# Nanobody variants against the chaperone SycN

The target was SycN, a type III secretion chaperone from Verrucomicrobiaceae, or possibly one domain of it. The binder was a 121-residue nanobody (VHH), numbered sequentially along its chain rather than by an antibody scheme.

Target sequence: MTSLFDETLAEFGRSIGMEGLALRENNALMLDMQRLGTLAVELIGERSEDVSISLIRQIETPDESACARLLELCHYRAPAPFPARVGWTRSGQLLFAVRMDGYLFTLPNMHQALDWLTSLHDQSSTFVRSA

Starting nanobody: QVQLVESGGGLVQAGGSLRLSCAASGFTLRYSDVHWYRQAPGKEREWVAAIRGGNGKTHYADSVKGRFTISRDNAKNTVYLQMNSLKPEDTAVYYCNVELPVISPSENEYWGQGTQVTVSA

Modelled complex:
């Protein structure tokens, strides 16, 4: 029987015009969503029980002030649908990620998470420049 | 099965209003860039307006700016074009065009069949 995770991922794929969307054998996938950025979905935790959803965009190197503002987007108690983290890839790309328990990985929550990550990137564009 | 269906066209007097709809099934418009084009008889297809996937930023041709408003309702998976202060020059078949958020070997965009708008003097 296909796991709930696999079913949700396949449903998400169909909703964006991709049949057969699935994780690779490293329990991760990366998907170029063009103007929205690169989407990464990954199973995490010691028993692969949680899901990490990340959105990545290329930016110009931020200065110290911009870095502080990026951290503020994720630190405050302002209402957010999911706790989010900010980071950078090794090549300097800007990354926002959310983590959710595997049982919460449903198509509605996936859409809400991606909307939130997109919003974070869009808010950041007021003080970081895209590359 | 993927479909785009335009509706809301018709006959209206100059100065009137119409709202066009572009409803999608088989995929979500949430992340797609959606455009409206129009084509009058004997003329080339003309871009009218766009709404971007995700952030919903909107863009308009100069000929319609201030009179037309494009919007998206994610819950209904539908994009709208509100057309106010219509002029006879707006008479055309209006087409919805959707650019998918992902690149694939097959289809990267879809077109609707069009809806007729006729503005009488």
């Amino acid at each position: 029987m296909t796991s709930l995770f696999d079913e949700t991922l396949a449903e998400f794929g169909r909703s964006i015009g991709m049949e057969g969307l699935a994780l690779r054998e490293n329990n991760a996938l990366m998907l170029d969503m063009q103007r929205l950025g690169t989407l990464a979905v990954e199973l995490i935790g010691e028993r692969s029980e949680d899901v990490s959803i990340s959105l990545i965009r290329q930016i110009e190197t931020p200065d110290e002030s911009a870095c502080a503002r990026l951290l503020e987007l994720c630190h405050y108690r302002a209402p957010a649908p999911f706790p989010a983290r900010v980071g950078w890839t090794r090549s300097g790309q800007l990354l926002f990620a959310v983590r959710m328990d595997g049982y919460l990985f449903t198509l509605p929550n996936m859409h809400q998470a991606l909307d939130w990550l997109t919003s974070l990137h869009d808010q950041s564009s007021t003080f970081v420049r895209s590359a | 099965q993927v479909q785009l269906v335009e509706s809301g066209g018709g006959l209206v007097q100059a100065g009137g209003s119409l709202r066009l709809s572009c409803a999608a099934s088989g995929f979500t418009l949430r992340y797609s860039d959606v455009h409206w084009y129009r084509q009058a008889p004997g003329k080339e297809r003309e871009w009218v307006a766009a709404i971007r996937g995700g952030n919903g930023k909107t863009h308009y041709a100069d000929s319609v700016k201030g009179r037309f408003t494009i919007s998206r309702d994610n819950a209904k998976n539908t994009v709208y074009l509100q057309m106010n202060s219509l002029k006879p020059e707006d008479t055309a078949v209006y087409y919805c065009n959707v650019e998918l958020p992902v690149i694939s070997p097959s289809e990267n965009e879809y077109w609707g069949q069009g809806t007729q708008v006729t503005v009488s003097a």

The site on SycN combined helical residues (R14, S15, I16, H111, L114, D115), strand residues (L31, D32, M33, L36) and loop residues (G17, M18, E19, Q34, R35). All structures and binding changes here were computed, and none was checked by measurement. Each variant was built on and compared with the parent sequence, meaning the best design up to that point.

## G26Q/I103R

In the starting nanobody, G26 in CDR1 grazed target R14, and I103 in CDR3 packed against target Q34. With both swapped, predicted affinity went up, and the variant became the parent sequence.

Q26 brushed target R14 and S15, while R103 made only light contact with target Q34. These faint contacts did not explain the gain, and neither swap was tested alone.

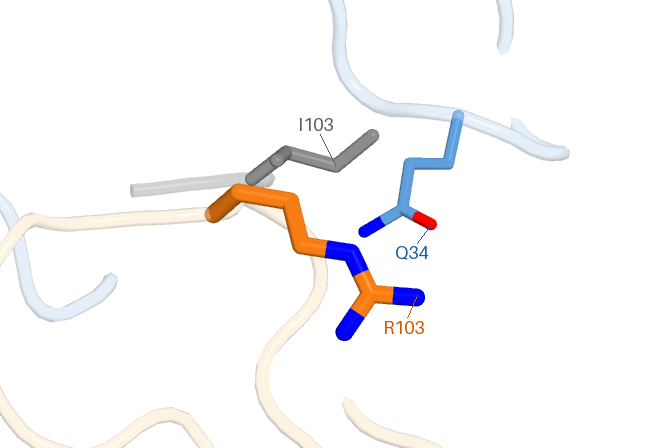
I103R beside target Q34, with the old side chain in gray, the new one in orange and target residues in blue. In every panel, a dashed line is a polar contact in that particular model; the text follows the consensus of the predictions, so the two can differ.

## F27A/P101R

F27 in CDR1 rested on target S15. P101 in CDR3 lay against target I16 and M33 and made a backbone hydrogen bond to Q34. Modelled binding was greatly diminished by the pair, which was dropped.

The nanobody could no longer be placed reliably on the target. Losing an aromatic ring or putting a charge against nonpolar residues could each have been responsible.

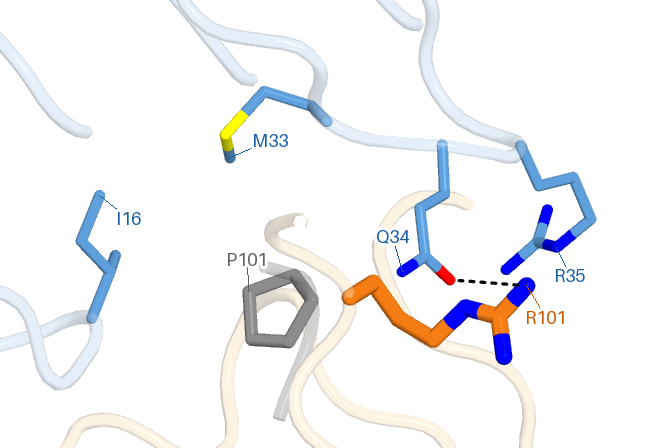
P101R with target I16, M33, Q34 and R35.

## R103K

R103 in CDR3 only skimmed target Q34. For lysine, the computed result was parity with the parent sequence, so arginine stayed.

K103 touched target Q34 just as lightly. Both side chains are long and positive, and arginine's guanidinium group apparently added little here.

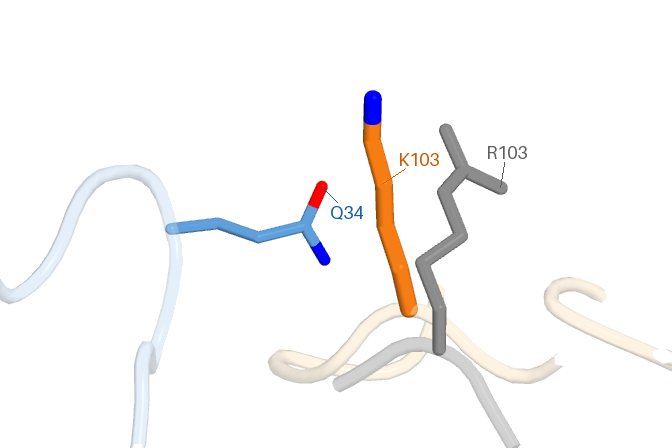
R103K beside target Q34.

## R30F

R30 in CDR1 packed against target H111 and formed a salt bridge with D115. Swapping it for phenylalanine reduced predicted binding, and the change was not kept.

F30 lay against target D115 but could not pair with its charge. Small packing shifts occurred elsewhere, but the likely cost was replacing a salt bridge with a nonpolar ring beside a carboxylate.

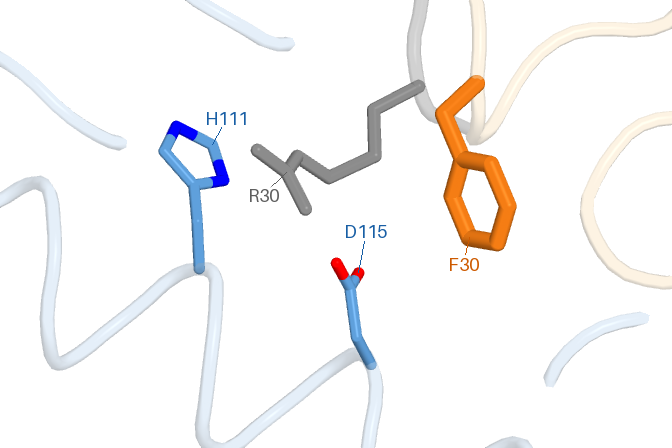
R30F with target H111 and D115.

## R52E

R52 in CDR2 sat against target R35, bringing like charges together. With glutamate, predicted affinity rose, and the swap entered the parent sequence.

E52 kept the packing and formed a salt bridge with target R35, which was already paired with binder D33. Turning repulsion into attraction probably drove the gain. Binder F27 also picked up target I16, while binder V102 lost target I16 and L31.

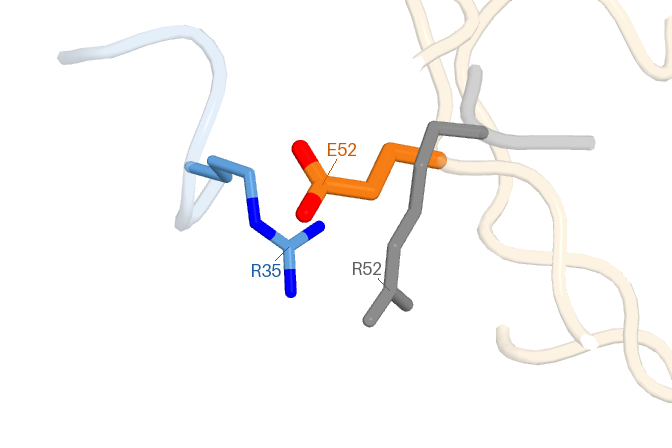
R52E beside target R35.

## F27T/N55M

F27 now covered target S15, I16 and G17, and N55 in CDR2 had a glancing contact with target D122. Modelled binding was weakened by these swaps, and both were discarded.

T27 hydrogen-bonded to the backbone of target S15 but gave up the ring's packing, while M55 settled against target D122. Binder V102 regained target I16 and L31. The lost ring was a plausible cause, though methionine beside an acid may also have contributed.

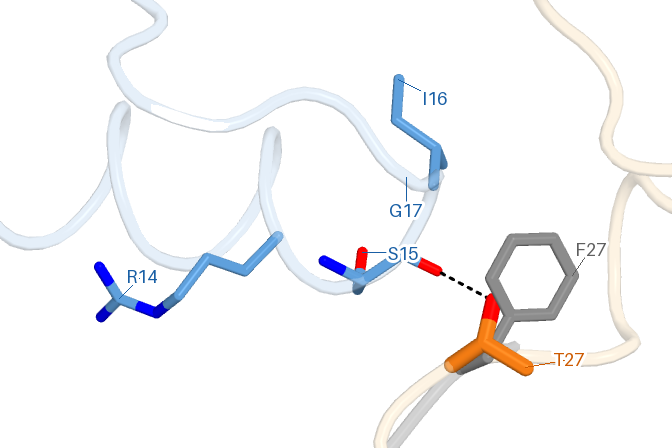
F27T with target R14, S15, I16 and G17.

## L100I

L100 in CDR3 contacted the target through a backbone hydrogen bond to Q34. Isoleucine came out level with the parent sequence in predicted binding and was not adopted.

I100 kept that bond, which probably depended little on the choice between these similar side chains. New contacts from binder V102 to target I16 and from binder R103 to target D32 brought no evident benefit.

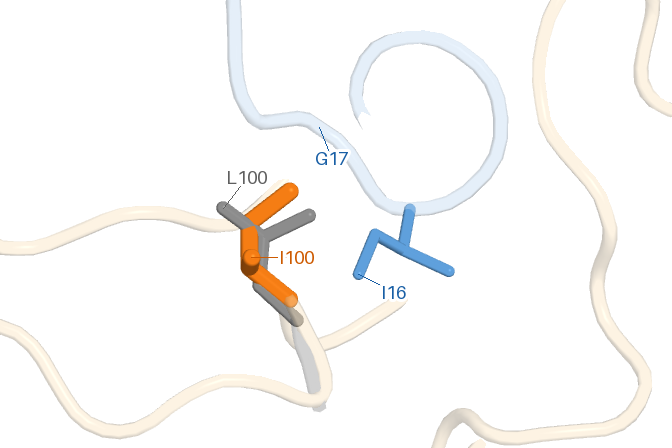
L100I with target I16 and G17.

## Y31L/P101Y

Y31 in CDR1 nestled among target I16, M33, L36, H111 and L114, and hydrogen-bonded to H111. P101 adjoined it on target I16 and M33, with its backbone bond to Q34. Together the swaps left predicted binding about where it was, and the parent sequence stood.

The binder's new L31 reached only target L114. Y101 spread over target Q34, R35 and L36 and bonded backbone to backbone with Q34, while several neighboring contacts rearranged. The larger residue at 101 may have offset the smaller one at 31.

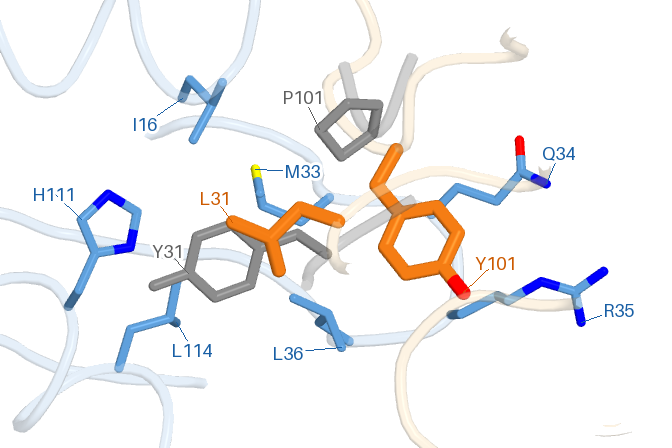
Y31L/P101Y with target I16, M33, Q34, R35, L36, H111 and L114.

## R30P

Binder R30 still leaned on target H111 and paired with D115. With proline there, predicted affinity fell sharply, and arginine was retained.

P30 made no persistent contact, and binder T28 shifted its packing from target S15 to H111. The salt bridge disappeared, as it had with phenylalanine. Proline's constrained backbone may also have distorted CDR1, which would account for the larger loss.

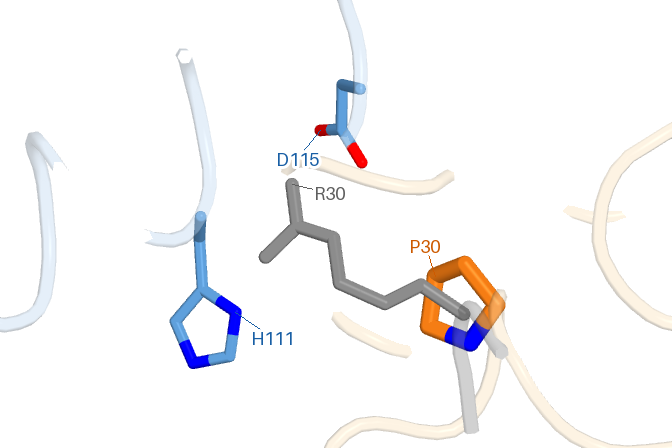
R30P with target H111 and D115.

## Y31R

Binder Y31 filled the largely nonpolar patch running from target I16, M33 and L36 to H111 and L114. Modelled binding was diminished by arginine, so tyrosine stayed.

R31 hydrogen-bonded to target H111, packed on H111 and L114, and formed a salt bridge with D115. However, it no longer reached target I16, M33 or L36. The added polar contacts apparently could not repay that lost hydrophobic packing.

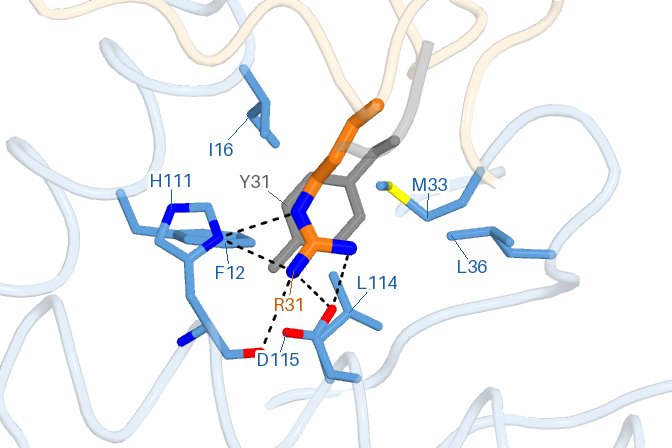
Y31R with target F12, I16, M33, L36, H111, L114 and D115.

## P105S/E109N

Neither P105 nor E109, both in CDR3, had a lasting contact with the target. The computed result was a gain in binding over the parent sequence, and both swaps were carried forward.

S105 and N109 also stayed clear of the target, but the hydrogen bond from binder P101 to target Q34 became backbone to backbone. A change in loop shape or charge may have helped indirectly. The contacts did not settle the cause or which swap mattered.

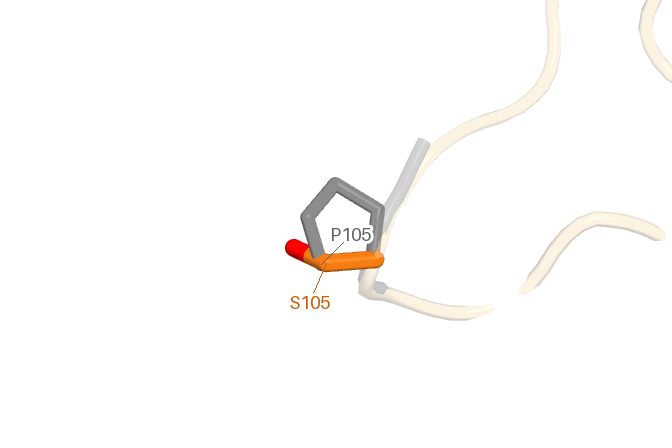
P105S, with no target residue close enough to be drawn.

## P101Y

In this parent sequence, binder P101 packed on target I16 and bonded to the backbone of Q34. Tyrosine on its own greatly reduced predicted binding and was rejected.

Y101 left target I16 for M33, Q34, R35 and L36, hydrogen-bonding to Q34 and R35. The same swap had been tolerated alongside Y31L, which suggested that tyrosines at binder positions 31 and 101 crowded each other. That remained an inference, since the parent sequence had also changed in between.

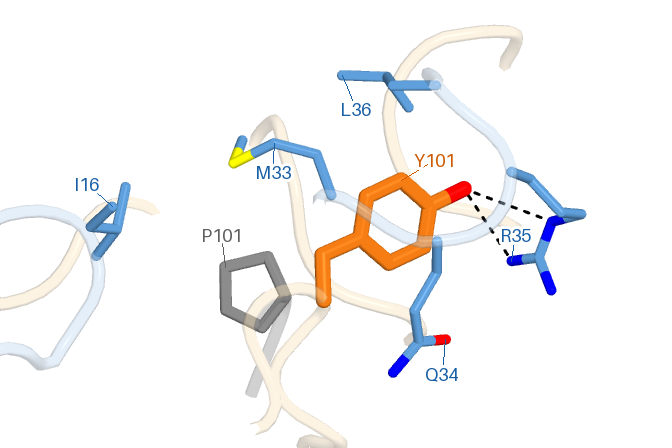
P101Y with target I16, M33, Q34, R35 and L36.

## F27H

Binder F27 lay across target S15, I16 and G17. With histidine, predicted affinity went down, and phenylalanine was kept.

H27 only grazed target R14 through G17. Its smaller, more polar ring probably covered this surface less well, in line with the earlier losses in variants carrying alanine or threonine here.

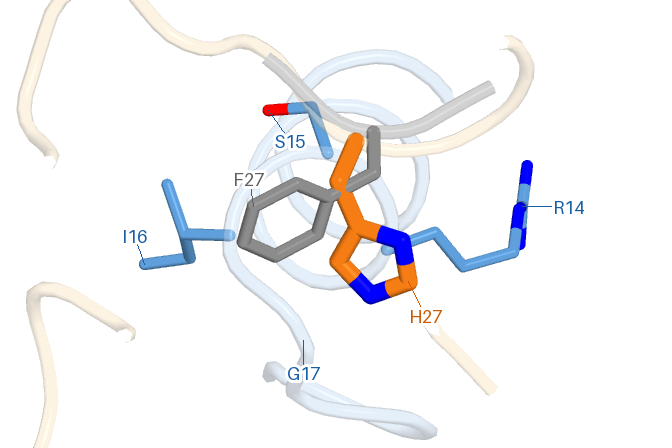
F27H with target R14, S15, I16 and G17.

## Y31I/E52Y

Binder Y31 occupied the nonpolar patch and hydrogen-bonded to target H111, while binder E52 paired with target R35. Modelled binding was severely weakened by the two swaps, and neither was kept.

No dependable bound arrangement emerged. Isoleucine lacks tyrosine's reach and hydroxyl, and tyrosine lacks glutamate's charge, so either swap or both may have been to blame.

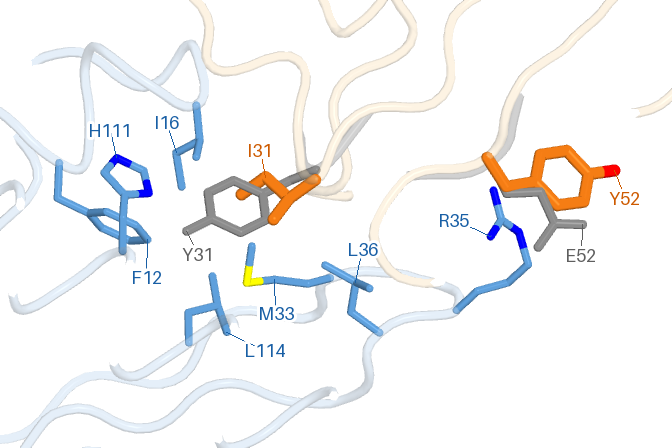
Y31I/E52Y with target F12, I16, M33, R35, L36, H111 and L114.

## T28V

T28 in CDR1 packed against target S15 and shared a backbone-to-backbone hydrogen bond with it. Valine gave a predicted gain over the parent sequence and was adopted.

V28 preserved the bond and packed on target H111 instead, a contact that binder R30 gave up. Valine has a methyl in place of threonine's hydroxyl, which probably suited the histidine ring better.

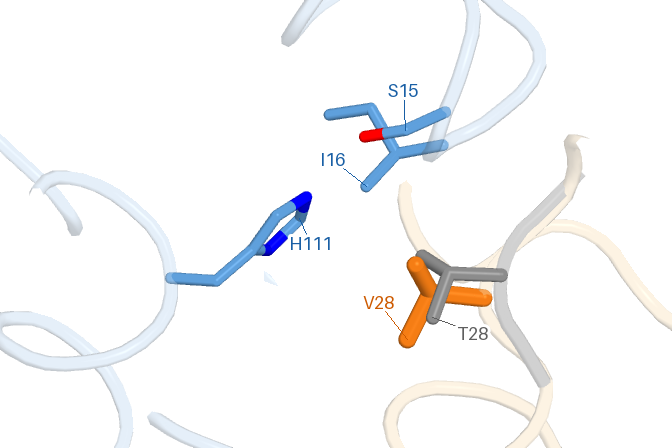
T28V with target S15, I16 and H111.

## The resulting design

The best design overall carried G26Q/T28V/R52E/I103R/P105S/E109N. Its predicted binding was far better than that of the starting nanobody, and its interface was modelled with confidence.

Final sequence: QVQLVESGGGLVQAGGSLRLSCAASQFVLRYSDVHWYRQAPGKEREWVAAIEGGNGKTHYADSVKGRFTISRDNAKNTVYLQMNSLKPEDTAVYYCNVELPVRSSSENNYWGQGTQVTVSA

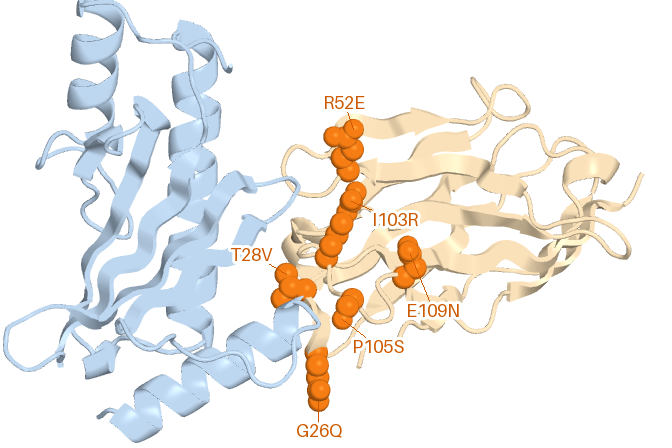
The whole final complex, with the target in pale blue, the binder in pale orange and side chains that differ from the start as orange spheres.

## What SycN wants from a binder

The predictions favored a hydrophobic center flanked by matched charges. Binder Y31 covered target I16, M33, L36, H111 and L114, with compact P101 beside it and V102 on target M18 and M33. Phenylalanine suited binder position 27, over target S15 to G17, and valine suited position 28, against H111. Backbone hydrogen bonds tied binder 28 and 101 to target S15 and Q34.

The favored charges were arginine at binder 30, facing target D115, and acids at binder 33 and 52, facing target R35. Conservative swaps were tolerated at binder 100 and 103.

The predictions argued against a positive charge beside target R35, phenylalanine or proline at binder 30, smaller or polar residues at 27, arginine at 31, and a bulky residue at 101 while Y31 was in place.